Target, an anti-sigma factor antagonist from the Bacteroidota/Chlorobiota group: MTQFLKIDNRDYLIITPGYKSIDASVSNEFKEKLINIIDEGNSYILIDLINVRYIDSIGLAGLISILKNTKDNGDIALSNLSETVKTYFRLTRMDRVFKLYNN

Starting nanobody (VHH): QVKLEESGGGLVQAGGSLRLSCAASGSVSLIDFLGWFRQAPGKEREFVADIFLILDEPYYADSVKGRFTIYRDNYKNTVYLQMNSLKPEDTAVYYCNALNESGIKNYWGQGTQVTVSS

This is the structural model for those sequences.
């Protein structure tokens, strides 16, 4: 089901990946899915990480790549980070790069 | 390996300005953040400012917002810290810092002394 959340007067398309880990095994597939969504005109995306327990450096690089591609005409926000993922974001300073939400 | 070389420190009167420079060399392709920390005598090292190089986005500590500007040469691995309206409280050793995201590894320069006299 396609759902949206309004953030700062913008409709963000909610995407809830089913991966338990965003890592090398899924990063290319996930990145391609996000690019296709953006190409269809959905440049404001909220990725709900409720199912994701772990993100490695390859997975993070993929997310940064998509954020860079949307910089002028969109945004990538993240929600429901696990404590492990929050700690990783803080150590890599990514908590200052992505918009982070709970819910 | 990343090497960081600072320059531009010195003695300046309160209200004055100073510009620090940091050149990064070595395995620089994996640096994600490049910027500055400082350490005053008897205090812990504290964040001043950095740039997320992939997005060219600066970020500042609250204590320096509006007075300090960090920027880089778009084609070089060099960052500059323009420090205006300097206060005696800005007196510290300023350290260049690079963060390599993939290894969560911090690299540090040797430091350059900034002294702000009243």
């Amino acid at each position: 089901m396609t759902q949206f959340l309004k953030i700062d007067n913008r409709d963000y398309l909610i995407i809830t990946p089913g991966y338990k880990s965003i890592d090398a095994s899924v990063s290319n597939e996930f990145k391609e899915k996000l690019i296709n969504i953006i190409d269809e005109g959905n440049s404001y995306i909220l990725i709900d990480l409720i199912n994701v327990r772990y993100i490695d450096s390859i997975g993070l690089a993929g997310l940064i790549s998509i954020l860079k591609n949307t910089k002028d005409n969109g945004d990538i926000a993240l929600s429901n980070l696990s404590e492990t993922v929050k700690t990783y974001f803080r150590l890599t300073r990514m908590d200052r790069v992505f918009k982070l939400y709970n819910n | 390996q990343v090497k960081l070389e600072e320059s531009g420190g010195g003695l300046v009167q309160a209200g004055g300005s100073l510009r620090l420079s940091c050149a990064a060399s070595g395995s620089v392709s994996l640096i994600d953040f490049l910027g500055w920390f400082r350490q005053a005598p008897g205090k812990e090292r504290e964040f001043v400012a950095d740039i997320f190089l992939i997005l060219d986005e600066p970020y500042y500590a609250d204590s320096v917002k509006g007075r300090f500007t960090i920027y880089r040469d778009n084609y070089k691995n060099t960052v500059y810290l323009q420090m205006n309206s300097l206060k005696p409280e800005d007196t510290a050793v300023y350290y260049c810092n690079a963060l390599n995201e993939s290894g969560i590894k911090n690299y540090w320069g040797q430091g350059t002394q900034v002294t702000v006299s009243s």

The site was a mostly helical face of the target, with hydrophobic Ile64, Leu67, Met94 and Val97 near two arginines, Arg93 and Arg96, and a flank formed by Tyr88, Leu91 and Thr92. The nanobody met it with all three CDRs and a little framework. Every structure and outcome here was computed, and none was checked at the bench.

Numbering runs sequentially along each chain, with no antibody scheme. All mutations were in the nanobody, and each round was compared with the template, meaning the best design up to that point.

Round 1 was Phe33Leu + Ile54Gly, and predicted affinity stood far below that of the template. Phe33 in CDR1 had rested against the target's Arg93, Met94 and Val97, while Ile54 in CDR2 had met its Ile64. The variant could not be placed reliably on the target. Both mutations removed hydrophobic bulk, and glycine may also have loosened the loop, but their effects could not be separated.

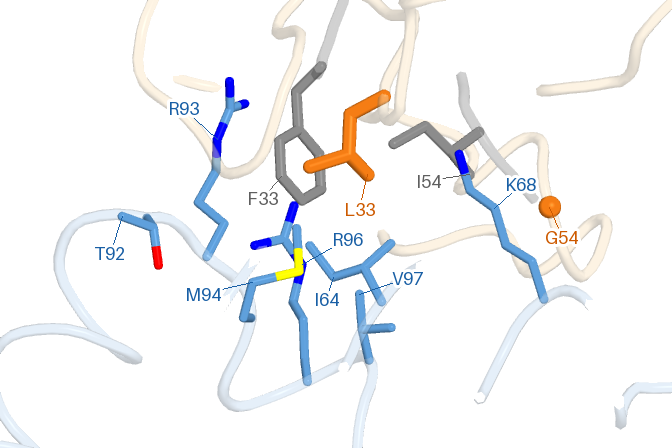
Phe33Leu + Ile54Gly near target Ile64, Arg93, Met94 and Val97, with old side chains in gray, new ones in orange and target residues in blue. Throughout, dashed lines are the polar contacts of just the one model drawn; the text counts only contacts that most of the models share.

In round 2, Leu99Asp seemed to disfavor complex formation in the model. This CDR3 leucine had lain against the target's Thr92 and Arg93, and with aspartate no dependable binding mode emerged. An acid beside an arginine looks attractive on paper, but my inference is that the position needed nonpolar contact more than charge.

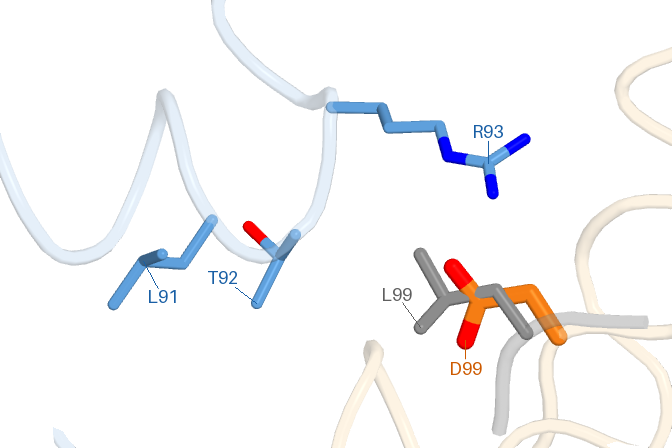
Leu99Asp beside target Leu91, Thr92 and Arg93.

The round 3 variant, Phe33Trp, was predicted to bind much more strongly. Tryptophan kept the phenylalanine's contacts with target Arg93, Met94 and Val97, reached Arg96 as well, and formed a hydrogen bond to the backbone of Thr92. The indole offers a broader ring and an NH donor, and both plausibly helped. Elsewhere, the nanobody's Phe37 picked up Arg93 and its Tyr59 picked up Val97, while its Leu55 slipped off Leu67. This became the template.

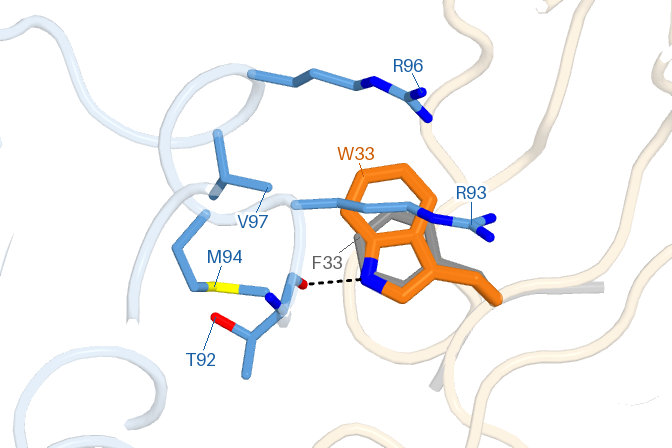
Phe33Trp with target Thr92, Arg93, Met94, Arg96 and Val97.

With Trp33Arg in round 4, modelled binding went down sharply. The tryptophan's ring contacts and backbone hydrogen bond gave way to a complex with no trustworthy arrangement. Arginine can donate hydrogen bonds too, but here it would have brought a positive charge up to the target's Arg93 and Arg96 and covered Met94 and Val97 poorly.

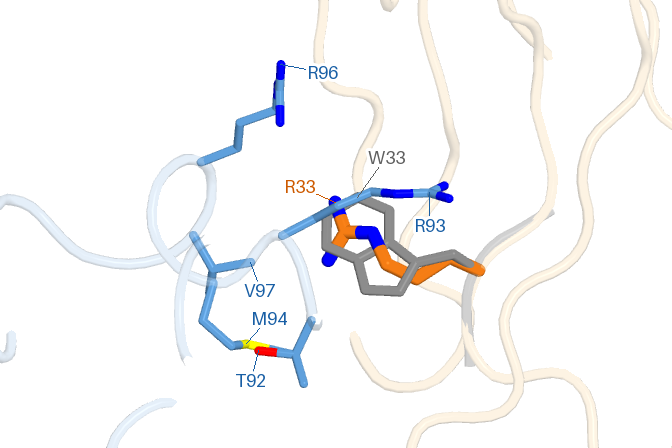
Trp33Arg facing target Thr92, Arg93, Met94, Arg96 and Val97.

My read on round 5, Trp33Arg + Ile54Val, was a large predicted loss in affinity. Valine shortened the side chain that had met target Ile64, and again there was no settled pose. Trp33Arg had been enough to do that alone, so I learned little about valine at 54.

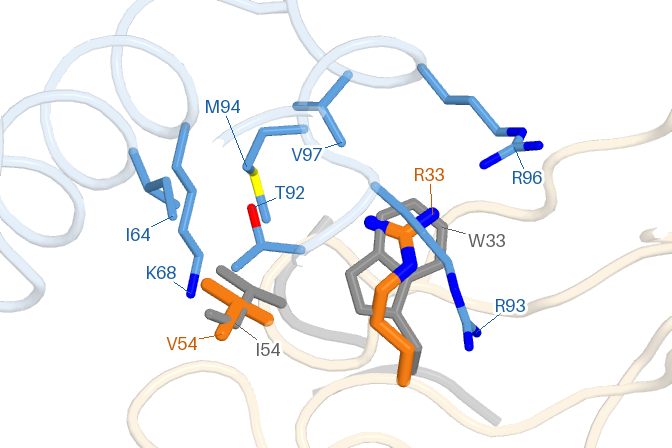
Trp33Arg + Ile54Val near target Ile64, Arg93, Met94 and Arg96.

After Leu53Trp in round 6, computed affinity fell below the template's. Neither side chain at this CDR2 position made lasting contact with the target, so the contacts did not explain the drop. An effect on loop shape is only a guess.

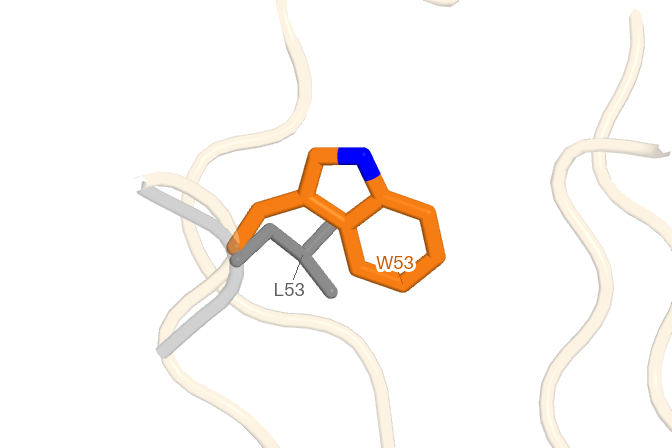
Leu53Trp, with no target residue close enough to be drawn.

In round 7, Trp33Tyr appeared to weigh heavily against complex formation in the prediction. No convincing pose remained, even though tyrosine is aromatic and can donate a hydrogen bond. Its hydroxyl sits at the tip of the ring, unlike the indole NH, so it may have missed the target's Thr92 backbone and been buried without a partner. That would also explain why the starting phenylalanine had been tolerated.

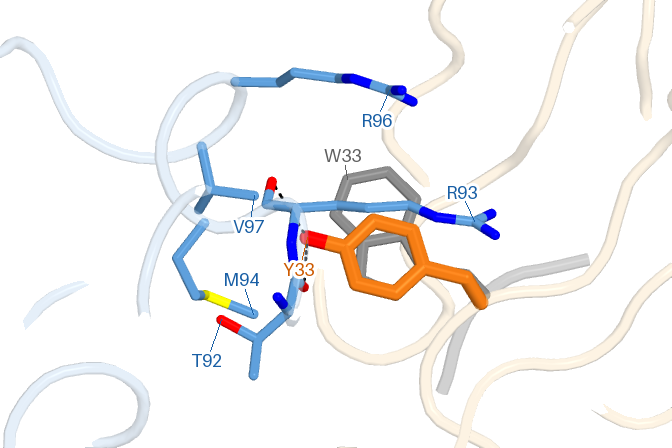
Trp33Tyr against target Thr92, Arg93, Met94, Arg96 and Val97.

Round 8's Glu57Arg + Pro58Thr variant was expected to bind more strongly. In CDR2, Glu57 had only grazed the target's Lys71, whereas Arg57 brushed Leu67, Asp72 and Val97. Position 58 stayed clear of the target either way, and the nanobody's Leu55 gained Ile64 and recovered Leu67. A positive charge near Asp72 may have helped, or removing proline may have let the loop settle. Neither mutation was tested alone, and both went into the template.

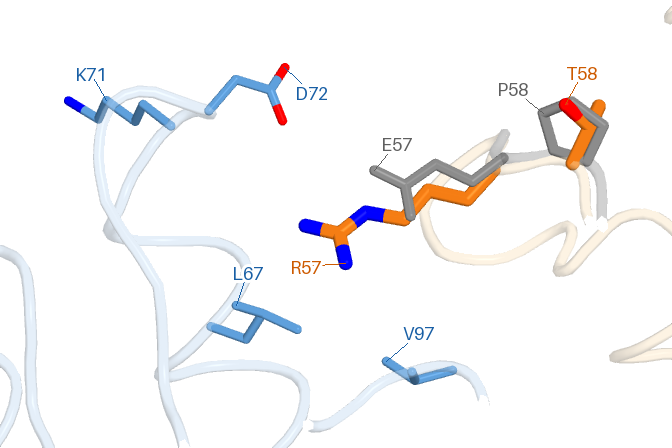
Glu57Arg + Pro58Thr near target Leu67, Lys71, Asp72 and Val97.

Putting in Leu55Asp for round 9 sent predicted binding steeply down. The leucine had been nestled against target Ile64, Leu67 and Lys68, and the aspartate variant found no reliable placement. Despite the nearby lysine, this looked like a greasy spot where a carboxylate would pay dearly for shedding its water.

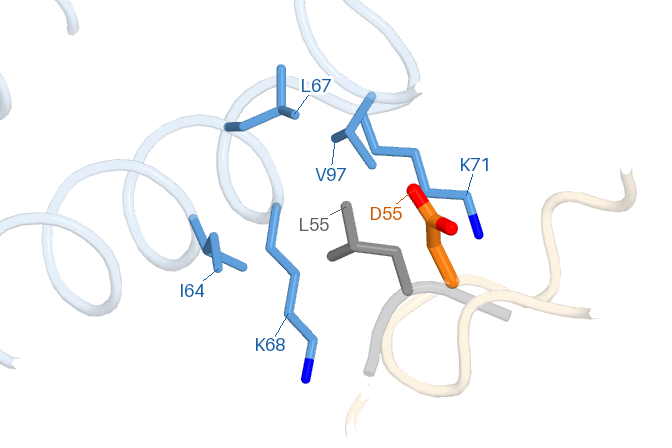
Leu55Asp beside target Ile64, Leu67, Lys68 and Lys71.

I read round 10, Leu55Phe + Leu99Phe, as a major loss in computed affinity. Phe55 kept the leucine's target contacts and added Val97, and Phe99 still met Thr92 and Arg93. However, the nanobody's Phe52 lost its contact with Ile64. The larger rings may have crowded the interface, though I could not say which was responsible. Touching more of the target did not guarantee a better fit.

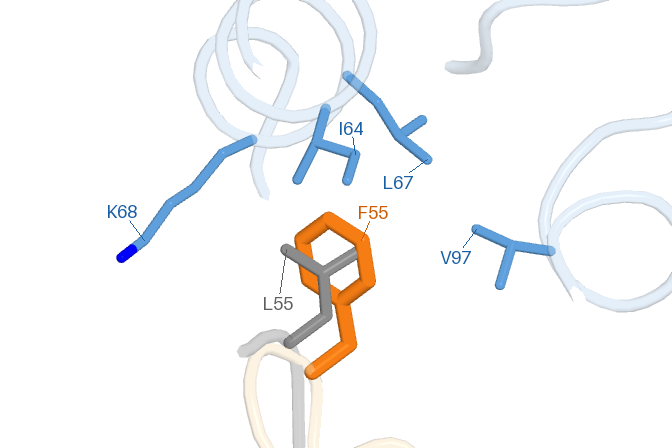
Leu55Phe with target Ile64, Leu67, Lys68 and Val97.

Trp33Phe, in round 11, left predicted affinity lower than the template's. Phenylalanine still covered target Arg93, Met94 and Val97, but the Arg96 contact and the hydrogen bond to Thr92 were gone, and the nanobody's Leu55 came away from Ile64. The reversion confirmed the preference for tryptophan with the altered CDR2 in place.

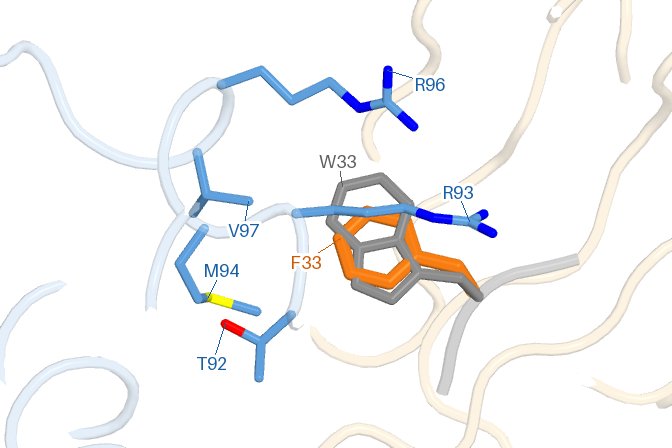
Trp33Phe among target Thr92, Arg93, Met94, Arg96 and Val97.

In round 12, Tyr59Arg seemed to strongly disfavor the modelled complex. This CDR2 tyrosine had lain against the target's Arg96 and Val97, and without it the pose became uncertain. An aromatic ring makes a good partner for an arginine side chain, whereas a second arginine probably introduced repulsion.

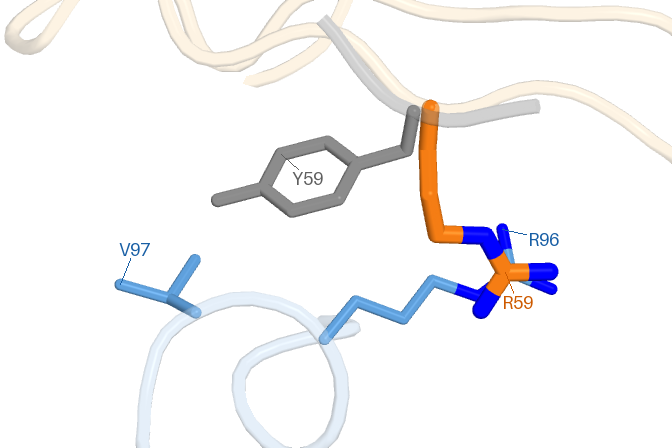
Tyr59Arg next to target Arg96 and Val97.

The Asp50Tyr + Asn97Val variant of round 13 was predicted to bind far less strongly. Asp50 in CDR2 had formed salt bridges with target Arg93 and Arg96, and Asn97 in CDR3 had hydrogen-bonded to Arg93. No credible pose was found. The pair removed a negative charge and a polar partner from around those arginines, a likely cause, although the share of each mutation was unknown.

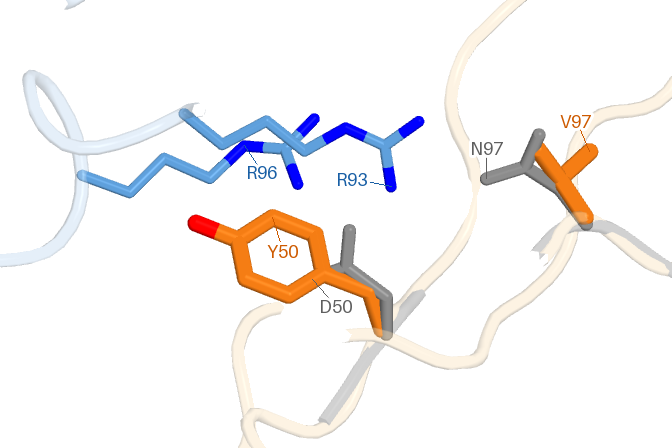
Asp50Tyr + Asn97Val laid onto the earlier design's pose, with target Arg93 and Arg96.

With Phe52Leu + Ser102Gln in round 14, computed binding went down. Phe52 in CDR2 had spanned target Ile64, Met94 and Val97, but leucine reached only Met94, and the nanobody's Leu55 also lost Leu67. In CDR3, serine and glutamine at 102 both just skimmed the target's Ser57. The contacts pointed toward the missing ring, but no variant isolated it.

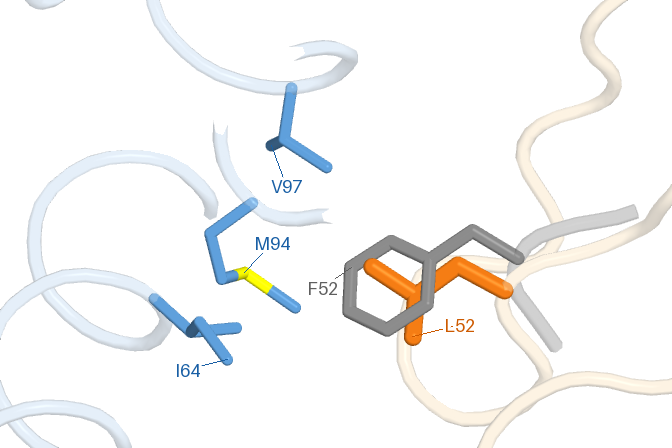
Phe52Leu with target Ile64, Met94 and Val97.

My take on Glu101Ile, round 15, was a predicted gain in affinity. The CDR3 glutamate had touched target Thr92 and Met94. Isoleucine kept only Thr92, and the nanobody's Leu55 lost Ile64, so the contacts did not account for the gain. Possibly it helped to remove a charge from a largely nonpolar neighborhood. This variant became the template.

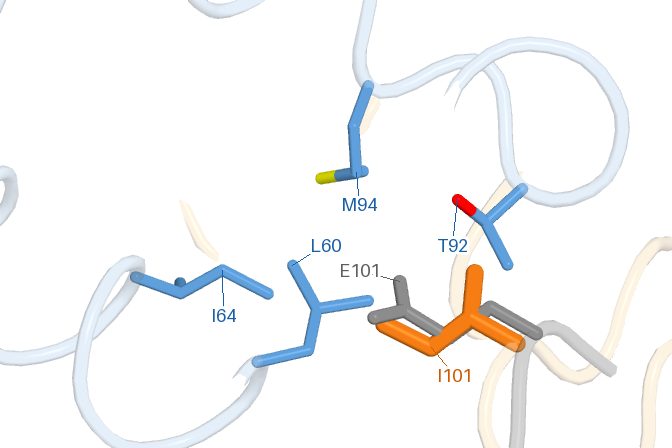
Glu101Ile near target Leu60, Ile64, Thr92 and Met94.

After Ile104Leu in round 16, expected affinity stood about level with the template's. Leucine at this CDR3 position held on to target Tyr88 and Leu91 while giving up Thr92. The flank apparently accepted either branched shape, and Ile104 stayed.

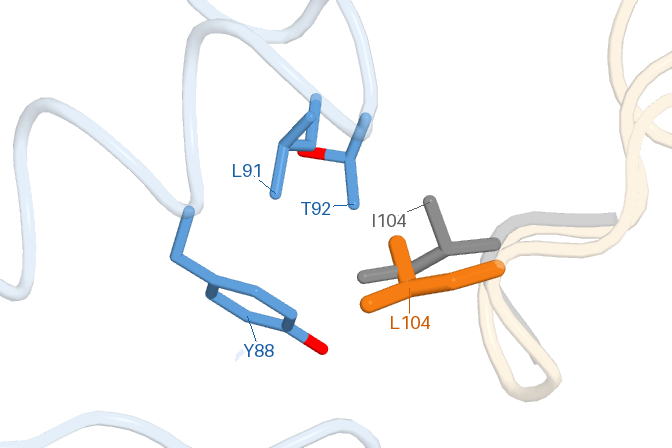
Ile104Leu against target Tyr88, Leu91 and Thr92.

The best design overall carried Phe33Trp + Glu57Arg + Pro58Thr + Glu101Ile and was predicted to bind far better than the starting nanobody. Its interface was modelled with confidence, and there Arg57 formed a salt bridge with the target's Asp72.

Final sequence: QVKLEESGGGLVQAGGSLRLSCAASGSVSLIDWLGWFRQAPGKEREFVADIFLILDRTYYADSVKGRFTIYRDNYKNTVYLQMNSLKPEDTAVYYCNALNISGIKNYWGQGTQVTVSS

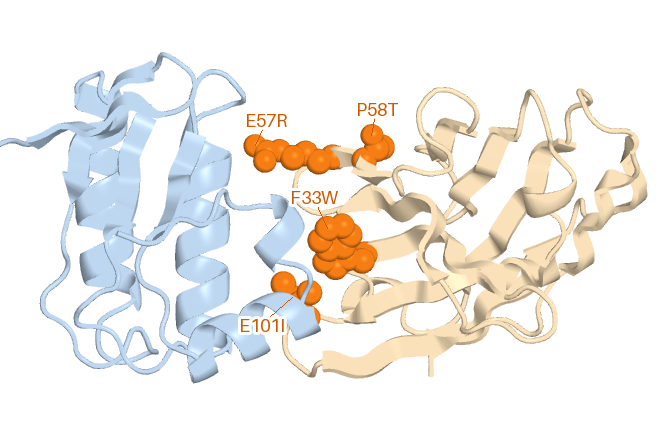
The whole final complex, with the target in pale blue, the nanobody in pale orange and side chains that differ from the start as orange spheres.

For this target, the predictions favored tryptophan at nanobody position 33, covering the target's Met94, Val97 and central arginines while hydrogen-bonding to the Thr92 backbone. Around those arginines, they favored keeping acidic Asp50, polar Asn97 and aromatic Tyr59, with Phe37, Phe47 and Asn106 as untested supporting contacts. The target's hydrophobic stretch from Ile64 to Leu67 suited the nanobody's Phe52 and Leu55, and its Tyr88 to Thr92 flank suited aliphatic side chains: leucine at 99, isoleucine at 101, and either at 104. Arg57 with Thr58 was favored as a pair at the edge near Asp72.

The predictions argued against arginine at 33 or 59, tyrosine at 33, aspartate at 55 or 99, phenylalanine at both 55 and 99 together, and tryptophan at 53. Charged side chains fared best where they had a salt-bridge partner and displaced no useful hydrophobic contact.